Researcher: The target is a helix-turn-helix type 11 domain-containing protein from Psychromonas: MPISRTKTSFYRRLLLAHFIDNGINTVPKIMDEIDIPRRTAQDSIASLKDLDIVCSFKGALKDGEYIIESWGGISKGWVADNIDSMKSQLGY

The starting binder is a nanobody: QVQLVESGGGLVQPGRSLRLSCAASGYDFSGYRRAWYRQAPGKQRELVASINSVGTIKYADSVKGRFTISRDNGKNTVYLQMNSLKPEDTAVYYCNVLYDKYWGQGTQVTVSS

Predicted starting complex, target first:
């Protein structure tokens, strides 16, 4: 069964939050990690707030990095434990 | 915990080959970008080659056509085949995963007559 658009969007946002929390914290690093388009990475990061995940950008625009300030109601431990399954379902 | 162990370095004559290996333990990195970096005395650490989770490979211009990165996810291991070695390839070679987070201790490669 193909994964739904809703589930794909949800998992991608969690995956990117996990990446940011583990040092893959700029758009170029994310693009190098899983070959997604720049706009997809940017849109997914911008939409983290829709999950109550607080993500900020620190430093100068050229050299700045994203930081996860809060995971809201989402268990980062659960995400970390299930990251391989999420990647598989996303095709990464 | 996570450990990356490089092997396969040594002293070789120009034109010869070496094969580096980096075995990871403590976590399965099959879904992550793996990379080789090198650092020569007095120089900055530089990317040599990377292979990401979807199979895309990148090389430094100075090693294209001579070096080949590959991975064996069943062994949690990444390799660097280094052919036609030149004195300029002399460096400590490090394997890396998760960018700044996990690094091996490095293996010395010396190419000298």
């Amino acid at each position: 069964m193909p994964i739904s658009r809703t589930k794909t969007s949800f998992y991608r946002r969690l995956l990117l939050a996990h990446f940011i929390d583990n040092g893959i914290n700029t758009v170029p690093k994310i693009m190098d990690e899983i070959d997604i388009p720049r706009r997809t990475a940017q849109d997914s990061i911008a939409s983290l707030k829709d999950l109550d995940i607080v993500c900020s950008f620190k430093g100068a625009l050229k050299d700045g990095e994203y930081i996860i300030e809060s995971w809201g109601g989402i268990s980062k431990g659960w995400v970390a434990d299930n990251i391989d399954s999420m990647k598989s379902q996303l095709g990464y | 915990q996570v450990q990356l162990v490089e092997s396969g370095g040594g002293l070789v004559q120009p034109g010869r080959s070496l094969r580096l290996s980096c075995a990871a333990s403590g976590y399965d990195f099959s879904g992550y970008r793996r990379a080789w970096y090198r650092q020569a005395p007095g120089k900055q650490r530089e990317l040599v080659a990377s292979i990401n989770s979807v199979g895309t490979i990148k090389y430094a211009d100075s090693v294209k056509g001579r070096f080949t990165i590959s991975r064996d996810n069943g062994k949690n291991t990444v390799y660097l085949q280094m052919n036609s070695l030149k004195p300029e390839d002399t460096a400590v070679y490090y394997c890396n995963v998760l960018y700044d987070k996990y690094w091996g201790q490095g293996t010395q490669v010396t190419v000298s007559s």

Numbering runs sequentially along each chain, with no antibody scheme. How does the nanobody sit?

Modeller: All the structures and outcomes here are computed, and none is measured. The binder's CDR2 lies along the target's acidic stretch from Asp32 to Asp35, where binder Asn52, Ser53 and Thr56 make hydrogen bonds and Lys58 makes a salt bridge. In CDR1, binder Gly31 and Arg33 hydrogen-bond through their backbones to target Lys87 and Glu33, respectively, while binder Asp28 sits near the like charge of target Asp84. In CDR3, binder Leu98 and Tyr99 rest against target Ile24, and binder Lys101 hydrogen-bonds to target Asn22.

Researcher: The first round is Val54Ile, in CDR2. The valine lies against target Asp35 and Tyr92. What happens?

Modeller: The prediction is about level, so the starting design remains the running best. Isoleucine touches the same two residues, so its extra carbon seems to add little. Nearby, binder Thr56 settles against target Asp35, while binder Ser53 loses its hydrogen bond to the backbone of target Glu33.

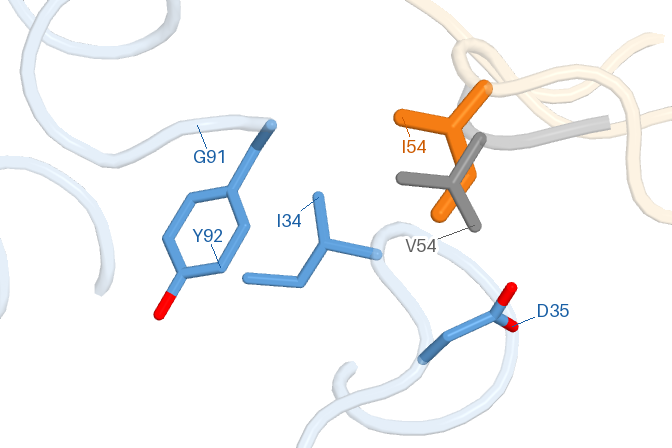
Val54Ile near target Asp35 and Tyr92, with the old side chain gray, the new one orange and target residues blue. Dashes in these pictures mark polar contacts in a single prediction; the text goes by what most predictions agree on, which may be fewer bonds.

Researcher: What about Tyr32Lys in CDR1? The tyrosine only grazes target His18, Phe19, Glu33, Ile83, Asp84 and Lys87.

Modeller: It comes out behind in the prediction. No reliable pose emerges, so I can only infer that a flexible, charged chain suits this partly nonpolar patch less well than a ring does.

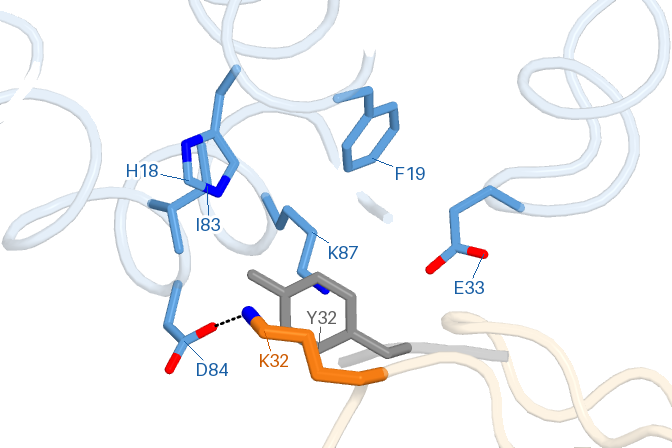
Tyr32Lys, with target His18, Phe19, Glu33 and Asp84.

Researcher: Next door, binder Arg33 leans on target Asp32, and its backbone bonds to target Glu33. How does Arg33His fare?

Modeller: It is expected to hurt, and arginine stays. The variant's placement is uncertain, but histidine is shorter and mostly neutral, which may be a poorer match for an acidic surface.

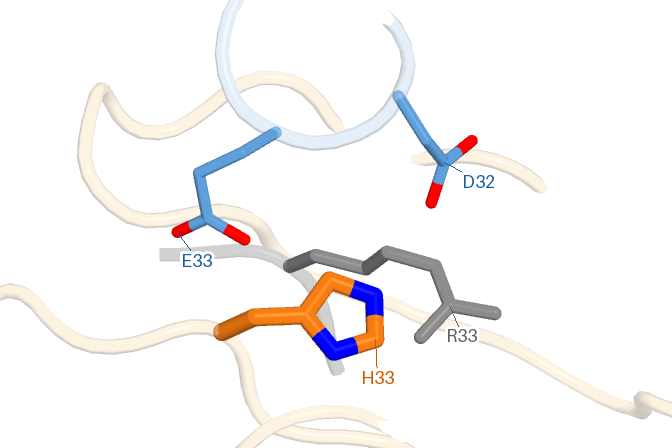
Arg33His beside target Asp32 and Glu33.

Researcher: Back at the tyrosine that brushes target His18, Phe19 and their neighbours, what does Tyr32Arg do?

Modeller: This falls behind the starting design in the prediction, with no dependable pose to inspect. Lysine and arginine together suggest that positive charge is unwelcome here, despite the target acids nearby.

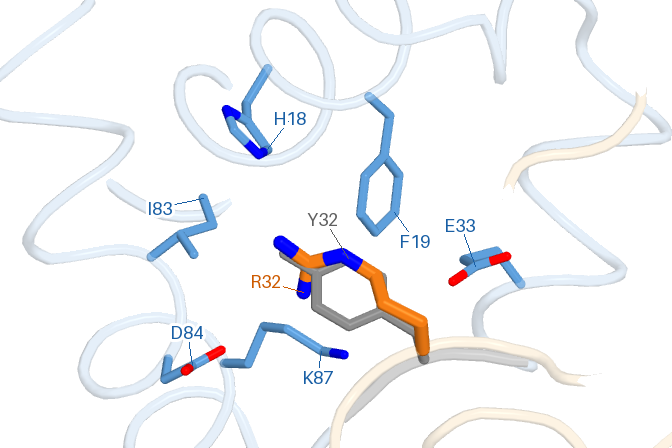
Tyr32Arg, with target His18, Phe19, Glu33 and Asp84.

Researcher: Binder Asn52 hydrogen-bonds to target Asp35 and the backbone of Asp32, and touches Glu33. What about Asn52Met?

Modeller: That substitution is expected to hurt. Its contacts cannot be assigned with confidence, though methionine lacks the amide that makes those bonds, which is a plausible cause.

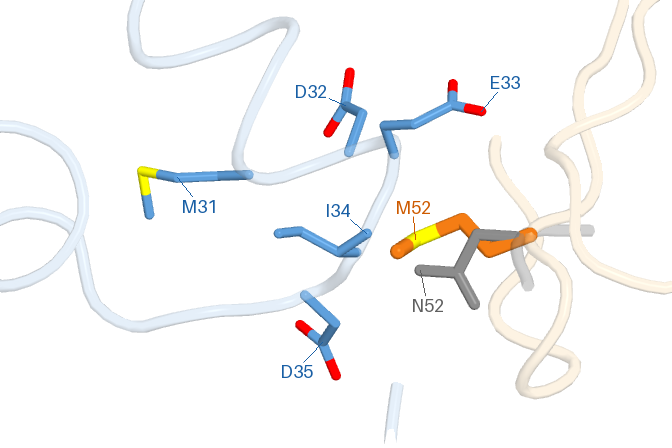
Asn52Met along the target stretch from Met31 to Asp35.

Researcher: Binder Ser53 hydrogen-bonds to the backbone of target Glu33. How does Ser53Trp compare?

Modeller: It comes out ahead in the prediction and becomes the running best. Tryptophan nestles among target Leu15, Phe19, Glu33, Ile34, Lys87 and Tyr92, while its backbone bonds to Glu33 and Lys87. Binder Arg33 also gains a salt bridge to target Asp32, and binder Asn52 a bond to the backbone of target Glu33. Filling this largely hydrophobic pocket probably outweighs the hydrogen bonds that binder Gly31 and Lys101 lose.

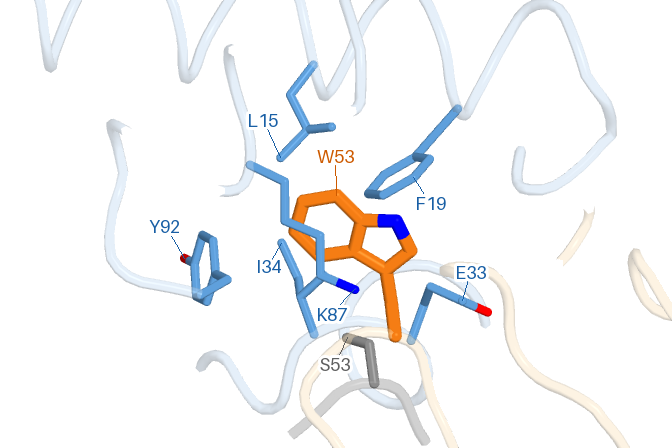
Ser53Trp among target Leu15, Phe19, Ile34, Lys87 and Tyr92.

Researcher: With Trp53 in place, the next round is Ser30Pro in CDR1. The serine has no consistent contact with the target.

Modeller: The prediction puts it far ahead, so Pro30 is carried forward too. Proline has no consistent contact either, but other binder residues gain packing: Tyr32 against target Asn22, Leu98 against target Gly23, and Tyr99 against target Asp32, in place of a hydrogen bond. Binder Val54 loses touch with target Asp35. Proline restricts the backbone and may hold the loop in a useful shape, though the contacts alone don't explain so large a gain.

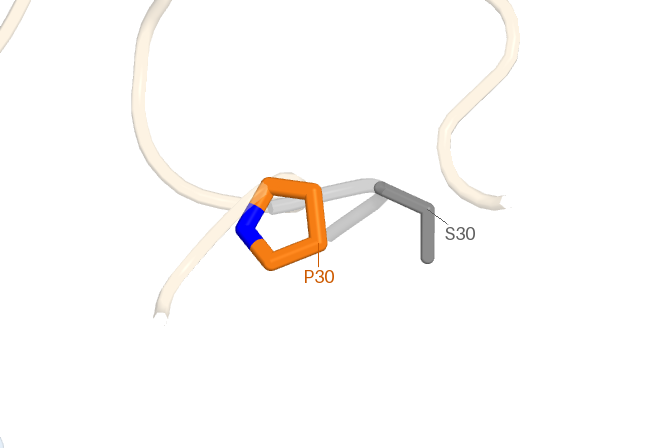
Ser30Pro, with no target residue close enough to be drawn.

Researcher: Binder Val54 now touches target Ile34 and Tyr92. What does Val54Ile do in this setting?

Modeller: It makes essentially no predicted difference, and valine stays. Isoleucine keeps both contacts and reaches target Asp35 as well, but a nonpolar touch on an acid is probably worth little.

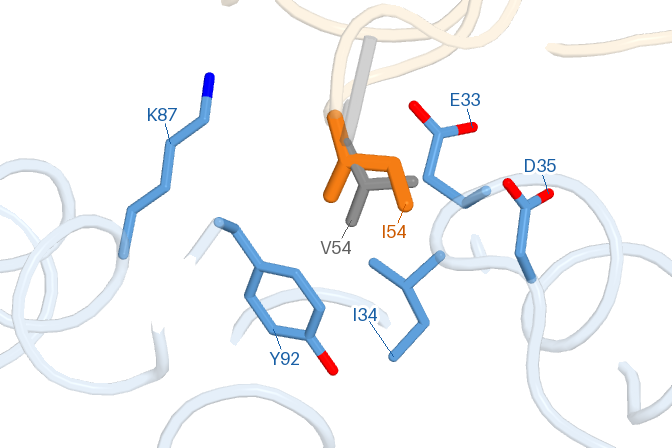
Val54Ile beside target Ile34, Asp35 and Tyr92.

Researcher: And Asn52Gly? The asparagine now bonds to target Asp35 and the backbones of both Asp32 and Glu33.

Modeller: That is expected to hurt badly. Glycine scarcely reaches target Asp32 and Glu33. Binder Thr56 also loses its bond to target Asp35, and binder Trp53 shifts from target Tyr92 toward Ile83. A few new contacts elsewhere don't compensate, which suggests that the asparagine's bonds position the whole loop.

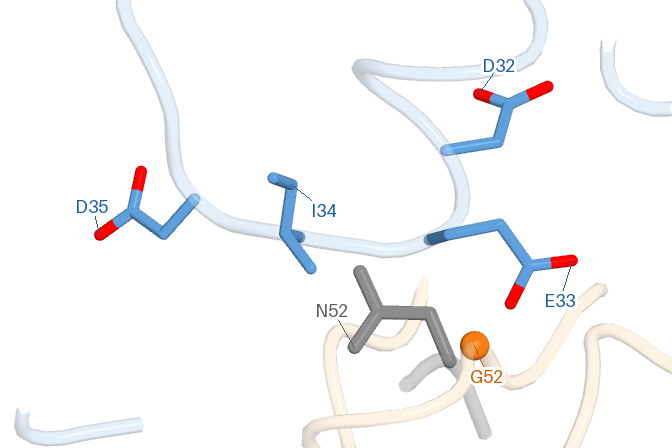
Asn52Gly beside target Asp32, Glu33 and Asp35.

Researcher: In CDR1, binder Phe29 rests on target His18 and Asn22. What comes of Phe29Tyr?

Modeller: The two are about even in the prediction, so phenylalanine is kept. Tyrosine meets the same residues, and its hydroxyl apparently finds no bonding partner on the target. Binder Leu98 slips away from target Gly23.

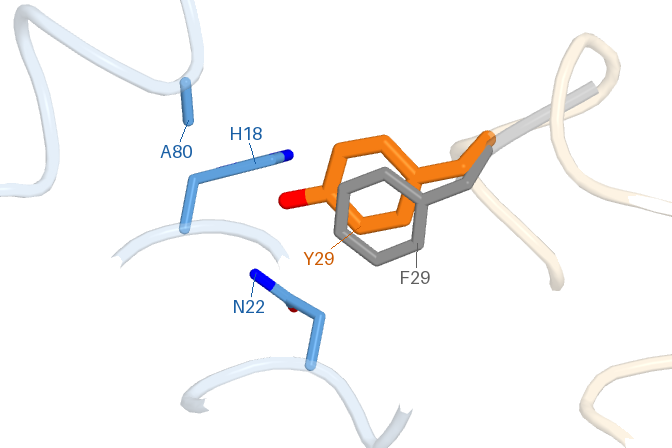
Phe29Tyr near target His18, Asn22 and Ala80.

Researcher: Binder Tyr32 now hydrogen-bonds to target His18 and lies against Phe19, Asn22 and Ile24. What about Tyr32Phe?

Modeller: This is expected to help, and Phe32 joins Pro30 and Trp53 in the running best. The ring keeps its three packing partners and now presses against target His18 in place of the hydrogen bond. The hydroxyl may have cost more to remove from water than its bond repaid.

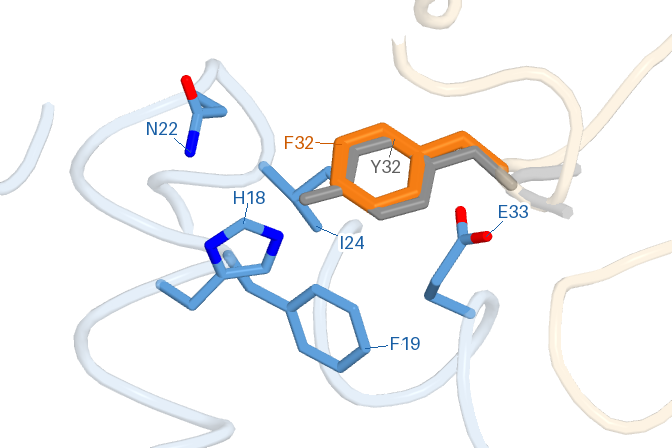
Tyr32Phe among target His18, Phe19, Asn22 and Ile24.

Researcher: How does Asn52Arg do, replacing the amide that bonds to target Asp32, Glu33 and Asp35?

Modeller: It comes out far behind in the prediction. Arginine forms a salt bridge with target Asp32 and keeps the bond to its backbone, but drops those to Glu33 and Asp35. Binder Trp53 loses its backbone pairing with target Glu33, and binder Thr56 loses its hold on target Asp35. The long side chain seems to disturb more than its charge can repay.

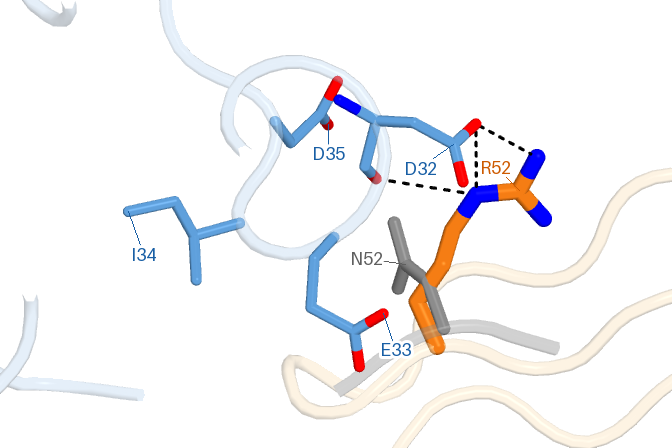
Asn52Arg beside target Asp32, Glu33 and Asp35.

Researcher: Binder Arg33 has its salt bridge to target Asp32 and its backbone bond to target Glu33. What happens with Arg33Leu?

Modeller: In the prediction it falls behind the running best. The backbone bond survives, but the salt bridge goes, and binder Tyr99 loses contacts with target Asp32 and Glu33. Binder Phe32 also trades target His18 for Glu33. As with histidine, the likely problem is losing a long, positive side chain beside these acids.

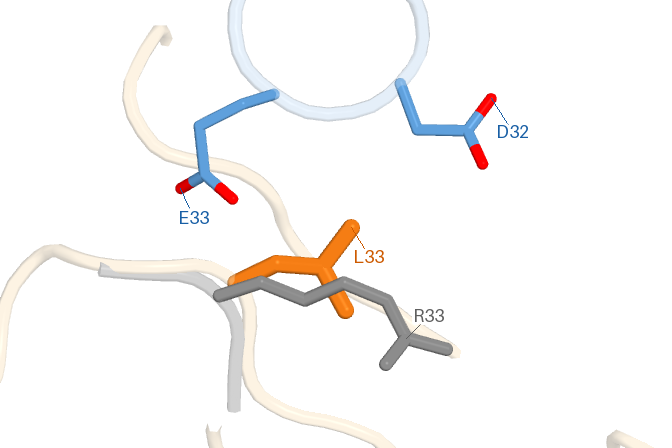
Arg33Leu beside target Asp32 and Glu33.

Researcher: Binder Thr56 both touches and hydrogen-bonds to target Asp35. What is the effect of Thr56Ala?

Modeller: It is expected to hurt. Alanine makes only glancing contact with that aspartate, and the other contacts hold, so the missing hydroxyl and reduced packing probably account for the loss.

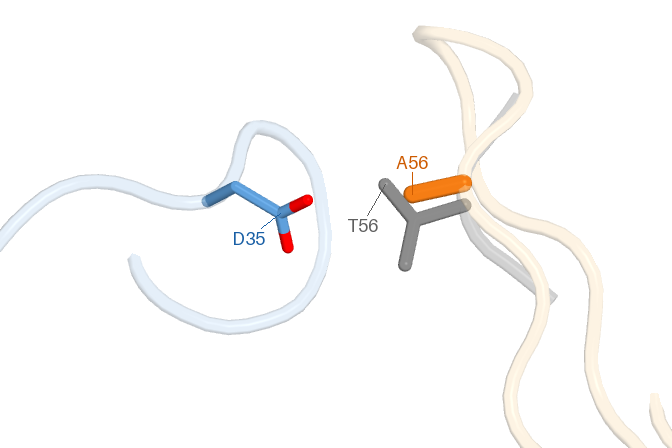
Thr56Ala next to target Asp35.

Researcher: And Phe32Met, where the binder's ring meets target His18, Phe19, Asn22 and Ile24?

Modeller: Methionine comes out behind in the prediction. It retains target Phe19 and Ile24 but gives up His18 and Asn22, and extra packing by binder Val54 and Leu98 doesn't make up the difference. A broad, flat ring appears to cover this patch better than a flexible chain, even a nonpolar one.

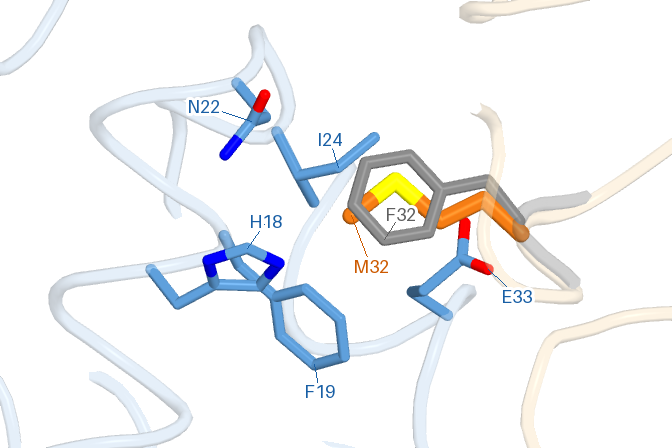
Phe32Met among target His18, Phe19, Asn22 and Ile24.

Researcher: Binder Trp53 sits among target Leu15, Phe19, Glu33, Ile34, Lys87 and Tyr92. What does Trp53Asp do?

Modeller: It is expected to hurt a great deal, and no trustworthy pose emerges. Presumably a short, charged side chain leaves the hydrophobic pocket unfilled and may also repel target Glu33.

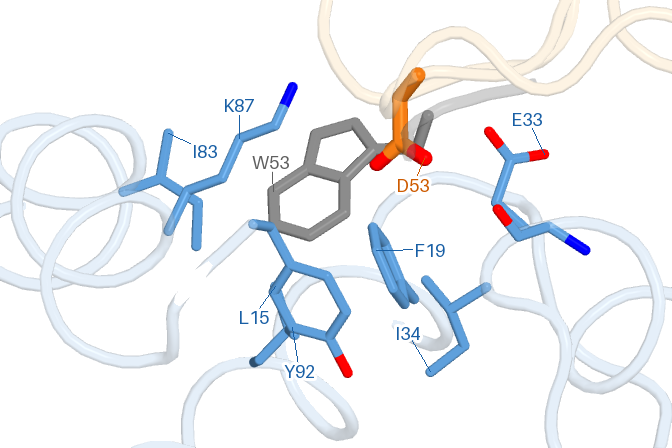
Trp53Asp laid onto the earlier design's pose, with target Leu15, Phe19, Glu33, Ile34 and Lys87.

Researcher: What about Trp53Gln, in that same pocket?

Modeller: The prediction places it far behind. Glutamine touches target Phe19, Glu33 and Ile34 and hydrogen-bonds to Glu33 and Lys87, but no longer packs against Leu15, Lys87 or Tyr92. Binder Phe29 loses both its contacts, and binder Phe32 loses target His18. Polar bonds seem a poor replacement for the bulk of the ring.

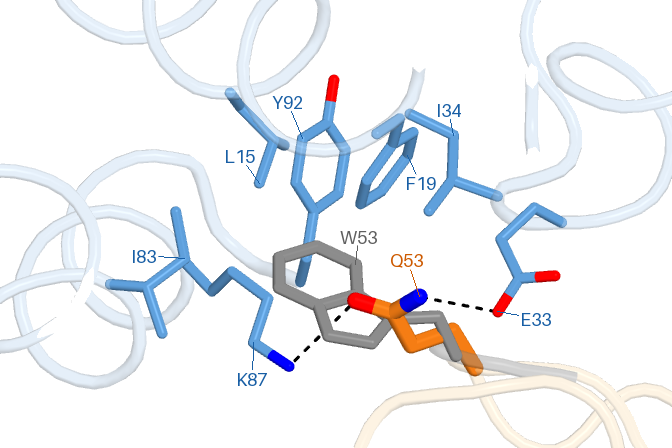
Trp53Gln among target Leu15, Phe19, Glu33, Ile34, Lys87 and Tyr92.

Researcher: Which design is best overall?

Modeller: Ser30Pro+Tyr32Phe+Ser53Trp, which comes out far ahead of the start in the prediction and has a confidently modelled interface: QVQLVESGGGLVQPGRSLRLSCAASGYDFPGFRRAWYRQAPGKQRELVASINWVGTIKYADSVKGRFTISRDNGKNTVYLQMNSLKPEDTAVYYCNVLYDKYWGQGTQVTVSS

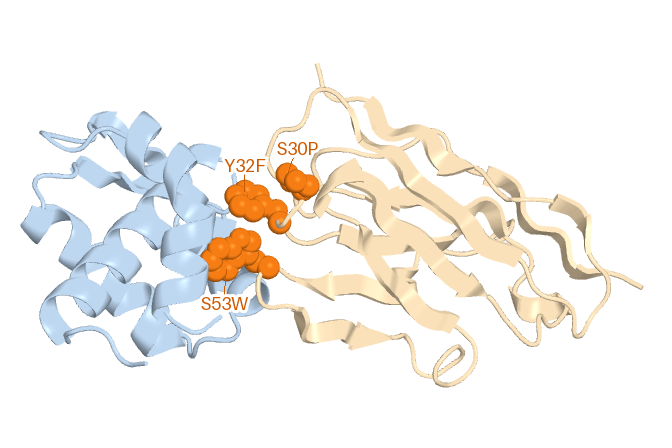
The whole final complex, with the target pale blue, the binder pale orange, and binder Pro30, Phe32 and Trp53 as orange spheres.

Researcher: So what does this target want from a binder?

Modeller: The predictions favor aromatic packing beside a closely fitted polar network. On the binder, that means tryptophan at 53 for the pocket lined by target Leu15, Phe19, Ile34 and Tyr92, and phenylalanine at 32 for the patch around target His18, Phe19 and Ile24. Proline is favored at binder position 30, perhaps because it shapes CDR1.

Along the target's acidic stretch, they favor binder Asn52 for its compact set of hydrogen bonds, Thr56 for its hydroxyl and Arg33 for its charge. Binder Lys58, Leu98 and Tyr99 also contribute contacts, though no round tests them. Binder position 29 tolerates tyrosine and 54 tolerates isoleucine, with no predicted gain.

The changes to avoid in the binder, going by these predictions, are smaller polar residues at 53, charged or flexible chains at 32, losing the charge at 33 or the hydroxyl at 56, and either removing or lengthening the side chain at 52, even for a new salt bridge.